The target is a YkgJ family cysteine cluster protein from Phycisphaerae, possibly just one domain of it: MLHLTEDQSRQFAEQVLAAAGRPEVLAAVGEIYTRVQAEIDARQPVCQISGRCCRFESFGHRLFVTTAEMAAFRRQLPVPAPAAIRWDGTGCPYQIAGRCGVHGIRPFGCRIFFCDATSTAWQQAQYEQFHAEIRSLHGRFEIPYFYVEWREAIRAVGV

The starting design was an 88-residue minibinder: QSIVEDYEEDIKNSKLDILSAKITEKEHYVEVTLIYKNKKGEIKKIEAAISKNGIYGYIVFLDKNNLATKMYQVYSIKSLLKLLEKLQ

Computed backbone of the complex, before any changes:
């Protein structure tokens, strides 16, 4: 089930907000994302800038985010945020005019997603490696681990 | 010959011990929920969405609280079923 219960949503949001107040969490997530980008730069997968990662209904894919990543995202979100002022409930609320309005602070799933079928095995291997590192980060910082669909995470946290 | 019937046939022909299958056609993709018993006797639940044009798709494993635990990218029902057979 992709939807959180009310209690799950509240627990997730509470943990995200608590972790967002800890600058060491942002630093640790950022270090992982820097290494993710280095692997992408070395591999040069096709379709790196397509805007398709945000069009969930058109392509049938979903993106997932963890507690620590959502905390890092929330902490970095500009004030005022790039608002999905006219979000119609489809796709990502931060995709504005076909472009990602939060590109520089995207969670891991948005960073490693490519529409290049020839990169599928590489992409899955990178995903498994870096997701394991992100999960370990939760244990290291004593952050309760959640793995939540992106739009459910946005709704739960209120961003 | 609906796409749902094609998916049902592929699931039926798999090597998995299928306990439940729900297939829902959407405009651009097909949603699949499977509950199956793996070779260790454990009940596994997955949710998937696979684009009709074969360019996107995912499968996610769910724990008994229906929380996601692991995601894979898959691009067809056949590759989804092969992945599950490999992992069991």
């Amino acid at each position: 089930m992709l939807h959180l219960t009310e209690d799950q949503s509240r627990q997730f949001a509470e943990q995200v907000l608590a972790a967002a107040g800890r600058p060491e969490v942002l630093a640790a997530v950022g270090e992982i994302y820097t290494r993710v980008q280095a692997e992408i730069d070395a591999r040069q997968p096709v379709c790196q800038i397509s805007g398709r990662c945000c069009r969930f209904e058109s392509f049938g894919h979903r993106l997932f985010v963890t507690t620590a990543e959502m905390a890092a995202f929330r902490r970095q979100l500009p004030v005022p945020a790039p608002a999905a002022i006219r979000w119609d409930g489809t796709g990502c609320p931060y995709q504005i005019a076909g472009r990602c309005g939060v590109h520089g602070i995207r969670p891991f799933g948005c960073r490693i997603f490519f529409c290049d079928a020839t990169s599928t095995a590489w992409q899955q291997a990178q995903y498994e490696q870096f997701h394991a590192e992100i999960r370990s980060l939760h244990g290291r910082f004593e952050i309760p681990y959640f793995y939540v669909e992106w739009r459910e995470a946005i709704r739960a946290v209120g961003v | 010959q609906s796409i749902v019937e094609d998916y049902e046939e592929d699931i039926k022909n798999s090597k998995l011990d299928i306990l439940s299958a729900k297939i829902t056609e959407k405009e651009h993709y097909v949603e699949v929920t499977l509950i199956y018993k793996n070779k260790k006797g454990e009940i596994k639940k997955i949710e998937a969405a696979i684009s009709k044009n074969g360019i996107y798709g995912y499968i996610v494993f769910l724990d008994k609280n229906n929380l996601a635990t692991k995601m894979y990218q898959v691009y067809s029902i056949k590759s989804l079923l092969k992945l599950l057979e490999k992992l069991q």

The site included the target's stretch from Glu57 to Phe64, its N-terminal Leu2 and Gln8, helical residues from Thr120 to Arg135, and Phe146 and Tyr147. All structures here were modelled, and their effects on binding were computed rather than measured.

Mutant 1, Glu31Met/Ile55Lys, left predicted affinity about where it started. It removed a charge from the binder's second strand and added one to a loop. Neither design had a reliable placement on the target, and the start remained the running best.

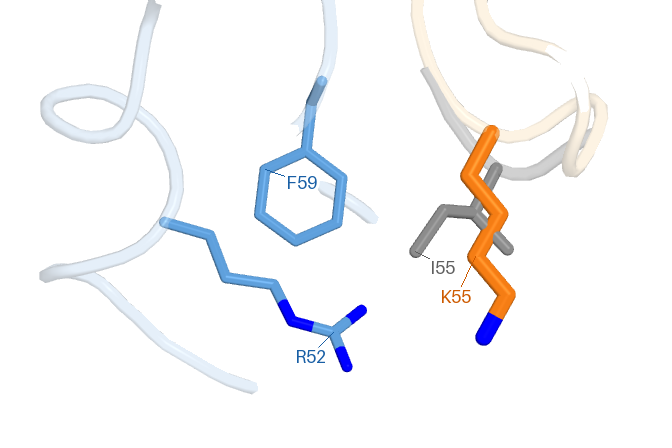
Ile55Lys near target Arg52 and Phe59, with the old side chain gray, the new one orange and target residues blue. In every panel, a dashed line is a polar contact in that particular model; the text follows the consensus of the predictions, so the two can differ.

Mutant 2, Val60Ile/Ala68Trp, underperformed the start in silico. Both changes added hydrophobic bulk, on the fourth strand and in the following loop, but with the binding mode unresolved neither could be singled out.

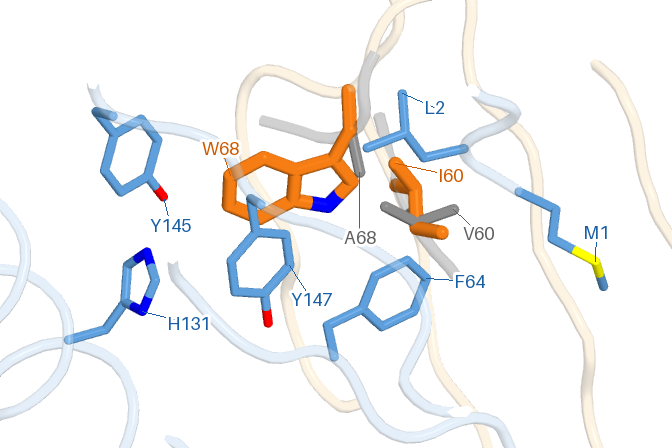
Ala68Trp and Val60Ile, with target Leu2, Phe64 and Tyr147.

Mutant 3, Tyr29Gln/Ala68Tyr, had lower predicted affinity than the start. An aromatic ring left the second strand and another appeared in a loop. The docking was too uncertain to explain the loss.

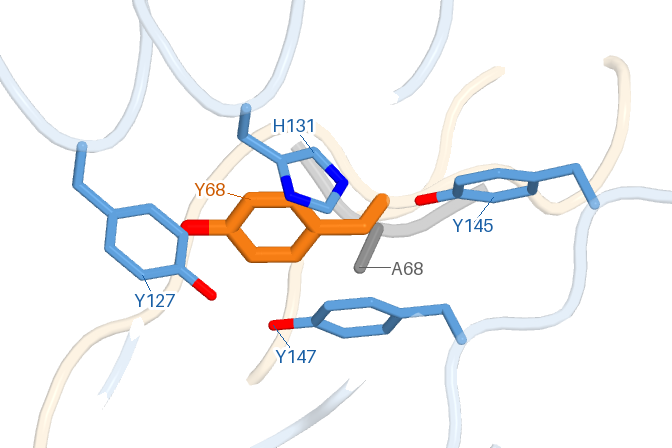
Ala68Tyr near target Tyr127, His131 and Tyr147, with the old binder overlaid on the new pose.

Mutant 4, Leu67Met, also underperformed in silico. This loop position stayed hydrophobic, trading a branched side chain for a flexible one, and still had no trustworthy contacts.

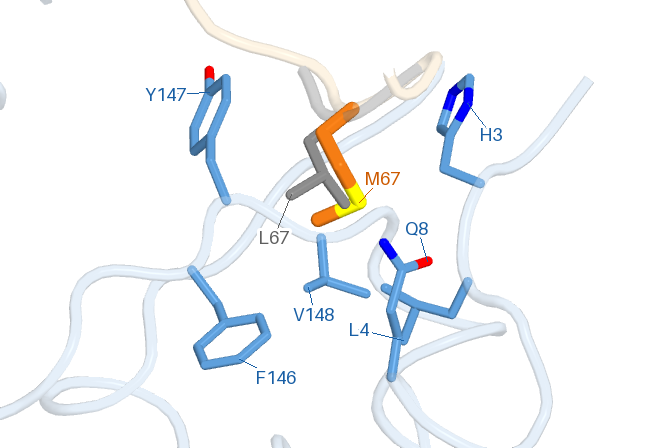
Leu67Met beside target Leu4, Gln8 and Phe146.

With mutant 5, Tyr29Phe/Val60Trp, predicted affinity fell below that of the start. It removed a hydroxyl from one strand and put a large indole on another, without settling the binder's orientation.

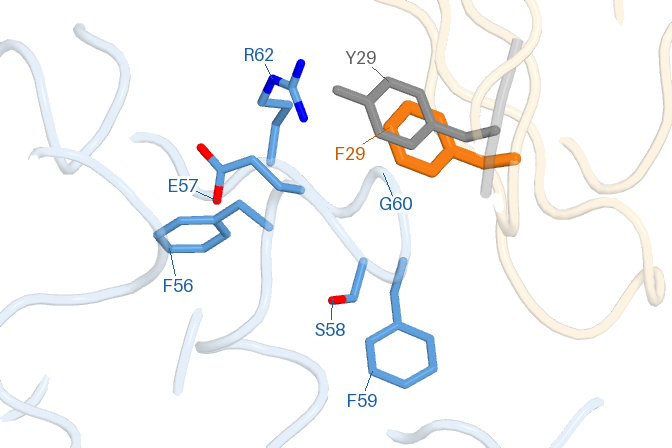
Tyr29Phe with target Glu57, Phe59 and Gly60.

Mutant 6, Tyr58Arg, roughly tied with the start in silico. A long, positive side chain in place of this fourth-strand aromatic produced no well-defined complex.

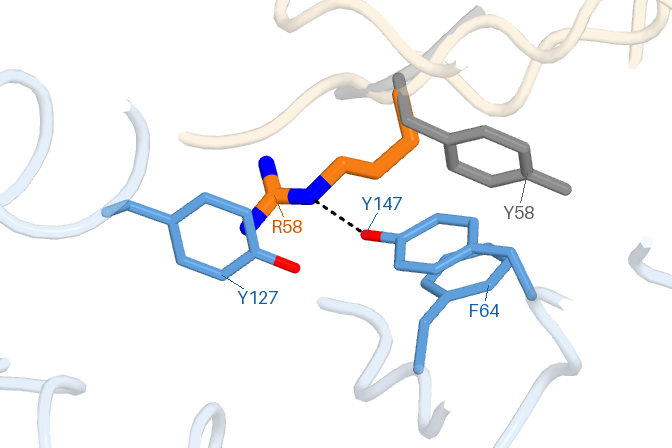
Tyr58Arg near target Phe64, Tyr127 and Tyr147, with the old binder superposed on the new pose.

Mutant 7, Glu31Pro, lowered predicted affinity. Proline lacks the backbone NH used in strand pairing, so it may have disturbed the second strand, though there were no dependable contacts to consult.

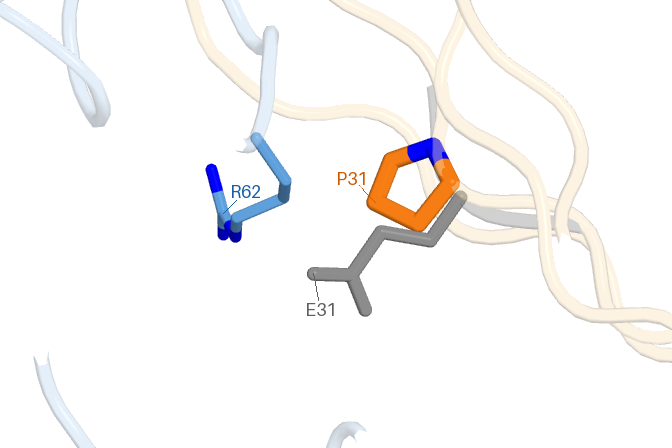
Glu31Pro and target Arg62.

Mutant 8, Leu62Asn, underperformed the start in silico. A polar amide replaced a hydrophobic side chain on the fourth strand, and the ambiguous placement left the cause open.

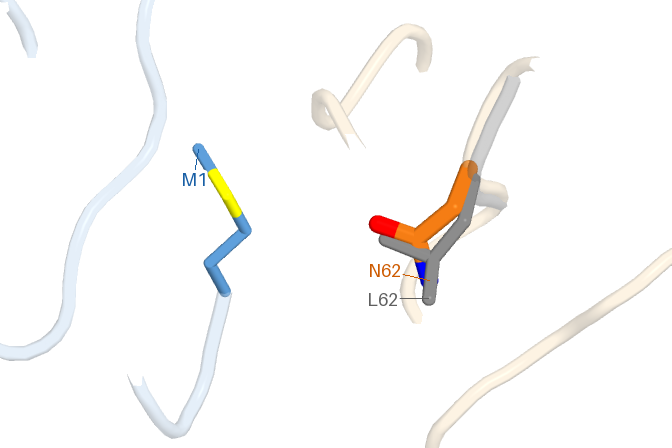
Leu62Asn near target Met1, with the old binder aligned to the new pose.

Mutant 9, Tyr56Glu, made little difference to predicted affinity. Swapping a loop aromatic for an acid left the docking unresolved, and the start was still the running best.

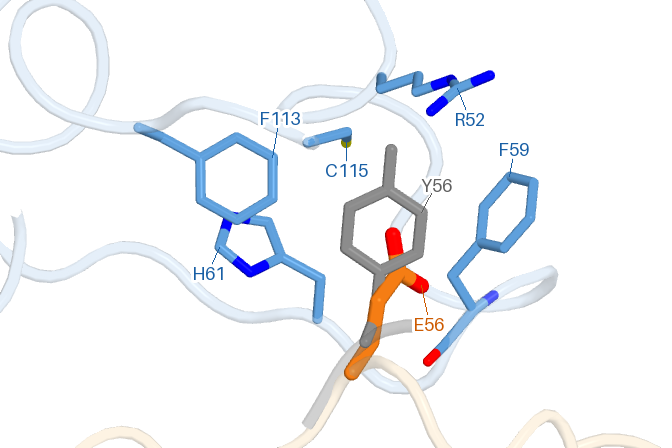
Tyr56Glu among target Phe59, His61 and Phe113.

Mutant 10, Gln73Phe, outperformed the start in silico by a wide margin and became the running best. The binder now had a credible position on the target. On the fifth strand, Phe73 lay against target Gln123, Gln124 and Tyr127, with a backbone hydrogen bond to Gln124. A phenyl ring can cover both a tyrosine ring and the aliphatic parts of glutamines, so it plausibly gave this helical surface an anchor that the flexible, polar Gln73 could not.

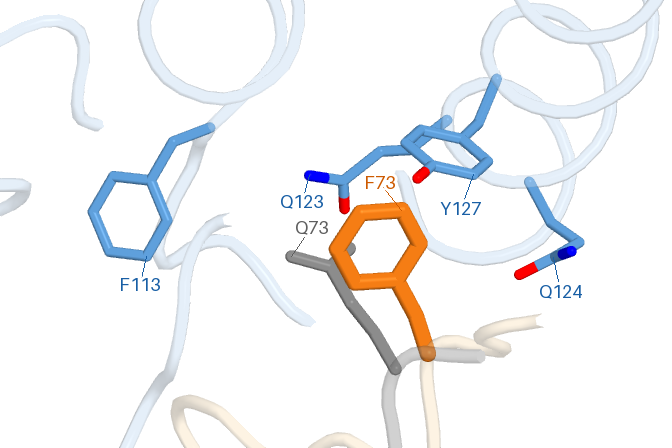
Gln73Phe with target Gln123, Gln124 and Tyr127.

Mutant 11, Ala49Gln/Ala68Ile, had higher predicted affinity than mutant 10, and both changes were carried forward. On the third strand, Ala49 had simply rested against target Gly60. Gln49 hydrogen-bonded to that glycine's backbone and also reached target Arg62, a good use of an amide beside a loop with accessible backbone. Ile68 kept alanine's partners, target Phe64 and Tyr147, perhaps filling the space beside them better without the bulk of the earlier tryptophan or tyrosine.

Elsewhere, binder Thr69 gained a backbone hydrogen bond to target Arg135, while binder Tyr29 and Tyr58 lost touch with target Phe59 and His61, respectively. Since the two changes arrived together, their contributions could not be separated.

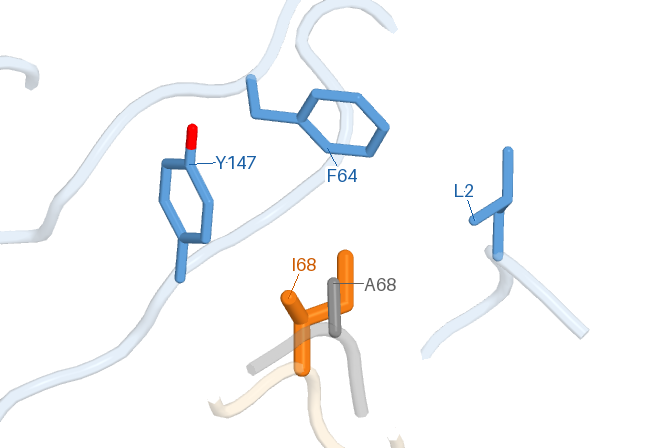
Ala68Ile beside target Leu2, Phe64 and Tyr147.

For mutant 12, Leu67Asp, predicted affinity was far lower than for the running best. Leu67 had leaned on target Gln8, whereas Asp67 met target Met1. The backbone hydrogen bonds from binder Asn65 to target Gln8 and from binder Thr69 to target Arg135 disappeared, as did binder Glu47's contact with Met1. New contacts with target Glu57, His61 and Leu2 did not compensate. A short carboxylate is costly to shield from water and probably shifted the loop. Methionine had also fared worse here, albeit in the uncertain starting complex, so leucine's shape may have mattered too.

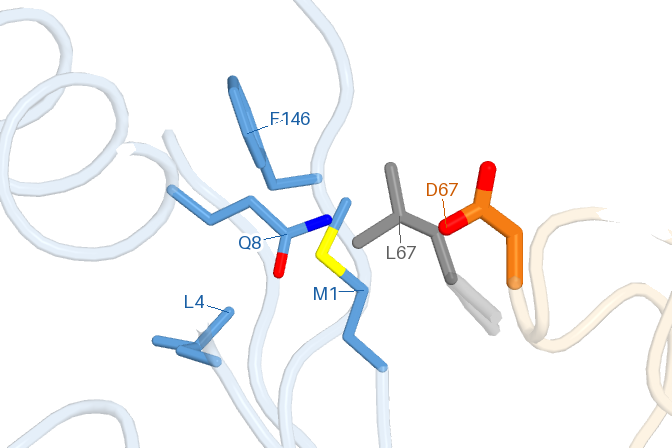
Leu67Asp with target Met1, Gln8 and Phe146.

Mutant 13, Glu47Asp/Tyr58Asp, greatly outperformed mutant 11 in silico and replaced it as the running best. On the third strand, Glu47 had touched target Met1. The shorter Asp47 sat against target Leu2 and made both a salt bridge and a backbone hydrogen bond to target Arg62. Asp58 preserved tyrosine's contacts with target Arg62 and Phe64 and added its own salt bridge to the arginine. Binder Ile55 also picked up target Phe59, and binder Leu62 picked up Leu2. Negative charge around Arg62 was a likely reason for the gain, but neither change was tested alone.

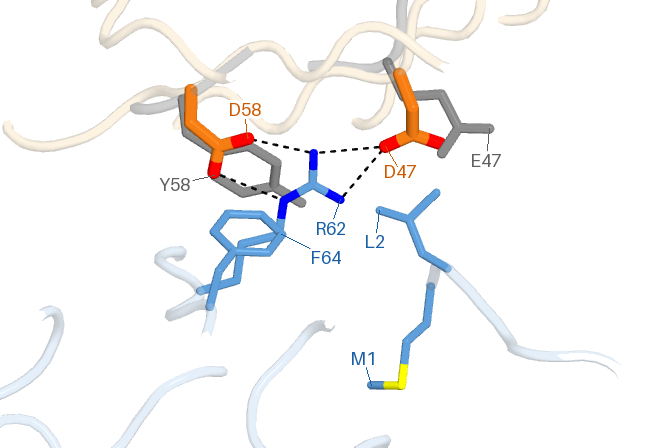
Tyr58Asp and Glu47Asp with target Leu2, Arg62 and Phe64.

Mutant 14, Asn65His, was about level with the running best in predicted affinity and was not kept. Either loop residue made a backbone hydrogen bond to target Gln8, which may explain why the side chain mattered little. Binder Ile55 lost its contact with target Phe59 at no evident cost.

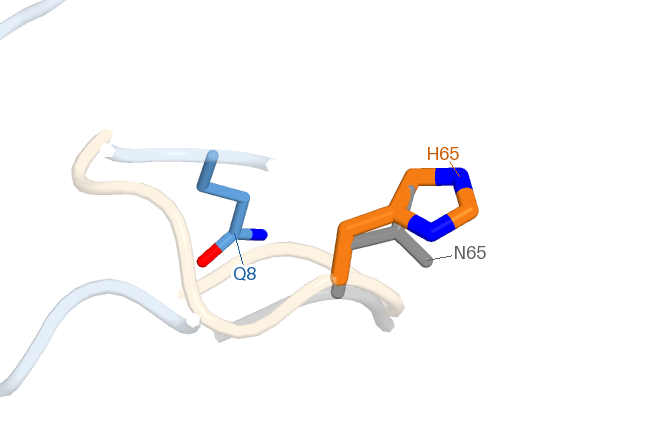
Asn65His next to target Gln8.

Mutant 15, His28Asn/Asp47Ala, performed much like mutant 13 in silico, so the running best stood. Ala47 retained the backbone hydrogen bond to target Arg62 but gave up the salt bridge and the Leu2 contact. In a binder loop, His28 had touched target Ser58, while Asn28 hydrogen-bonded to the backbone of target Glu57. Either the Asp47 salt bridge was dispensable with Asp58 present, or the new hydrogen bond offset its loss.

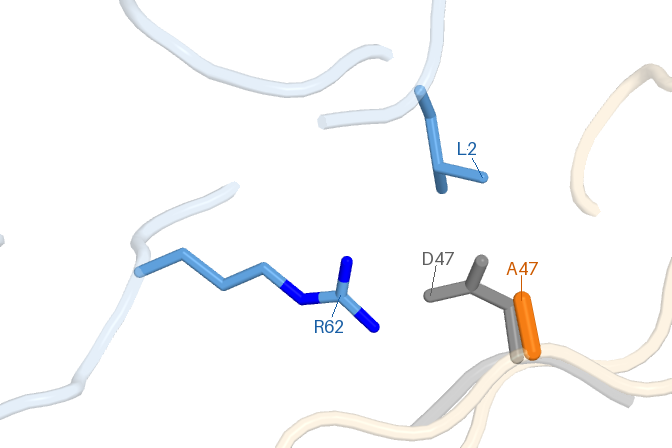
Asp47Ala with target Leu2 and Arg62.

Mutant 16, Tyr29Glu, gave lower predicted affinity than the running best. Both second-strand residues contacted target Gly60. Binder Ile55 lost target Phe59, but that had been harmless in mutant 14, so the contacts did not readily explain the drop. An acid may be unwelcome near target Glu57, or tyrosine may fit this surface better. The earlier glutamine and phenylalanine mutants also did worse, though each carried a second change and lacked a reliable placement.

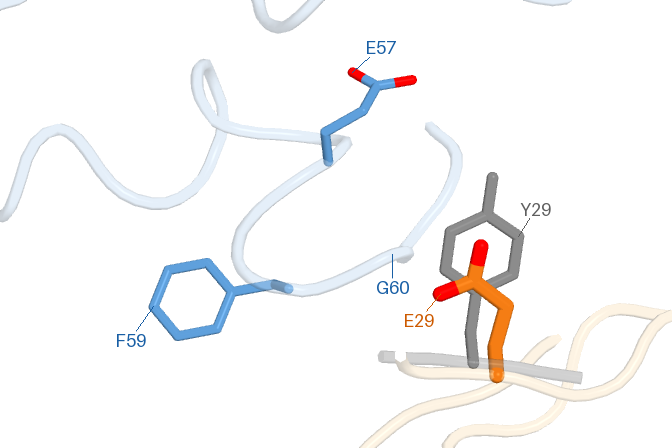
Tyr29Glu near target Glu57, Phe59 and Gly60.

The best design overall was mutant 13, carrying Glu47Asp/Ala49Gln/Tyr58Asp/Ala68Ile/Gln73Phe, with a confidently modelled interface and far higher predicted affinity than the start: QSIVEDYEEDIKNSKLDILSAKITEKEHYVEVTLIYKNKKGEIKKIDAQISKNGIYGDIVFLDKNNLITKMYFVYSIKSLLKLLEKLQ

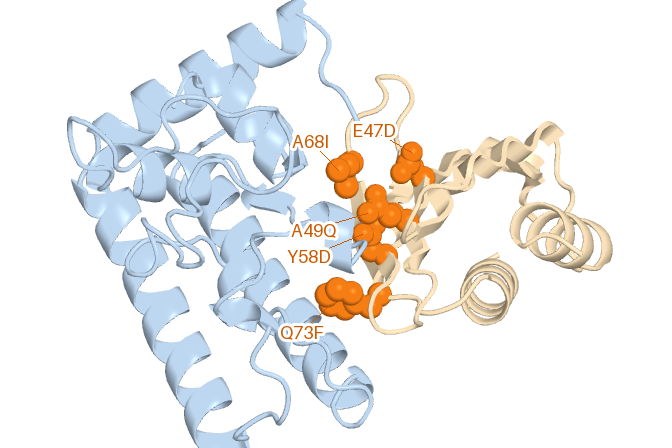
The final complex, with the target pale blue, the binder pale orange and side chains that differ from the start as orange spheres.

Against this target, the predictions favored an aromatic anchor at binder position 73, facing target Gln123, Gln124 and Tyr127. Phenylalanine there was the only gain traced to a single change. Around target Arg62 they favored short acidic side chains at binder positions 58 and 47, with the charge at 47 possibly optional. They also favored, as a pair, an amide at 49 to meet the backbone of target Gly60 and a medium-sized hydrophobic residue at 68 against target Phe64 and Tyr147.

The modelled interface also drew on unchanged binder residues: Tyr56 against target His61, Arg62 and Phe113, Val60 against Leu2 and Phe64, and Met71 against Tyr127 and Tyr147. The predictions favored keeping binder Leu67 and Tyr29 and tolerated histidine at 65. They disfavored acids at 29 and especially 67 and, on weaker evidence from the starting design, proline at 31 and asparagine at 62.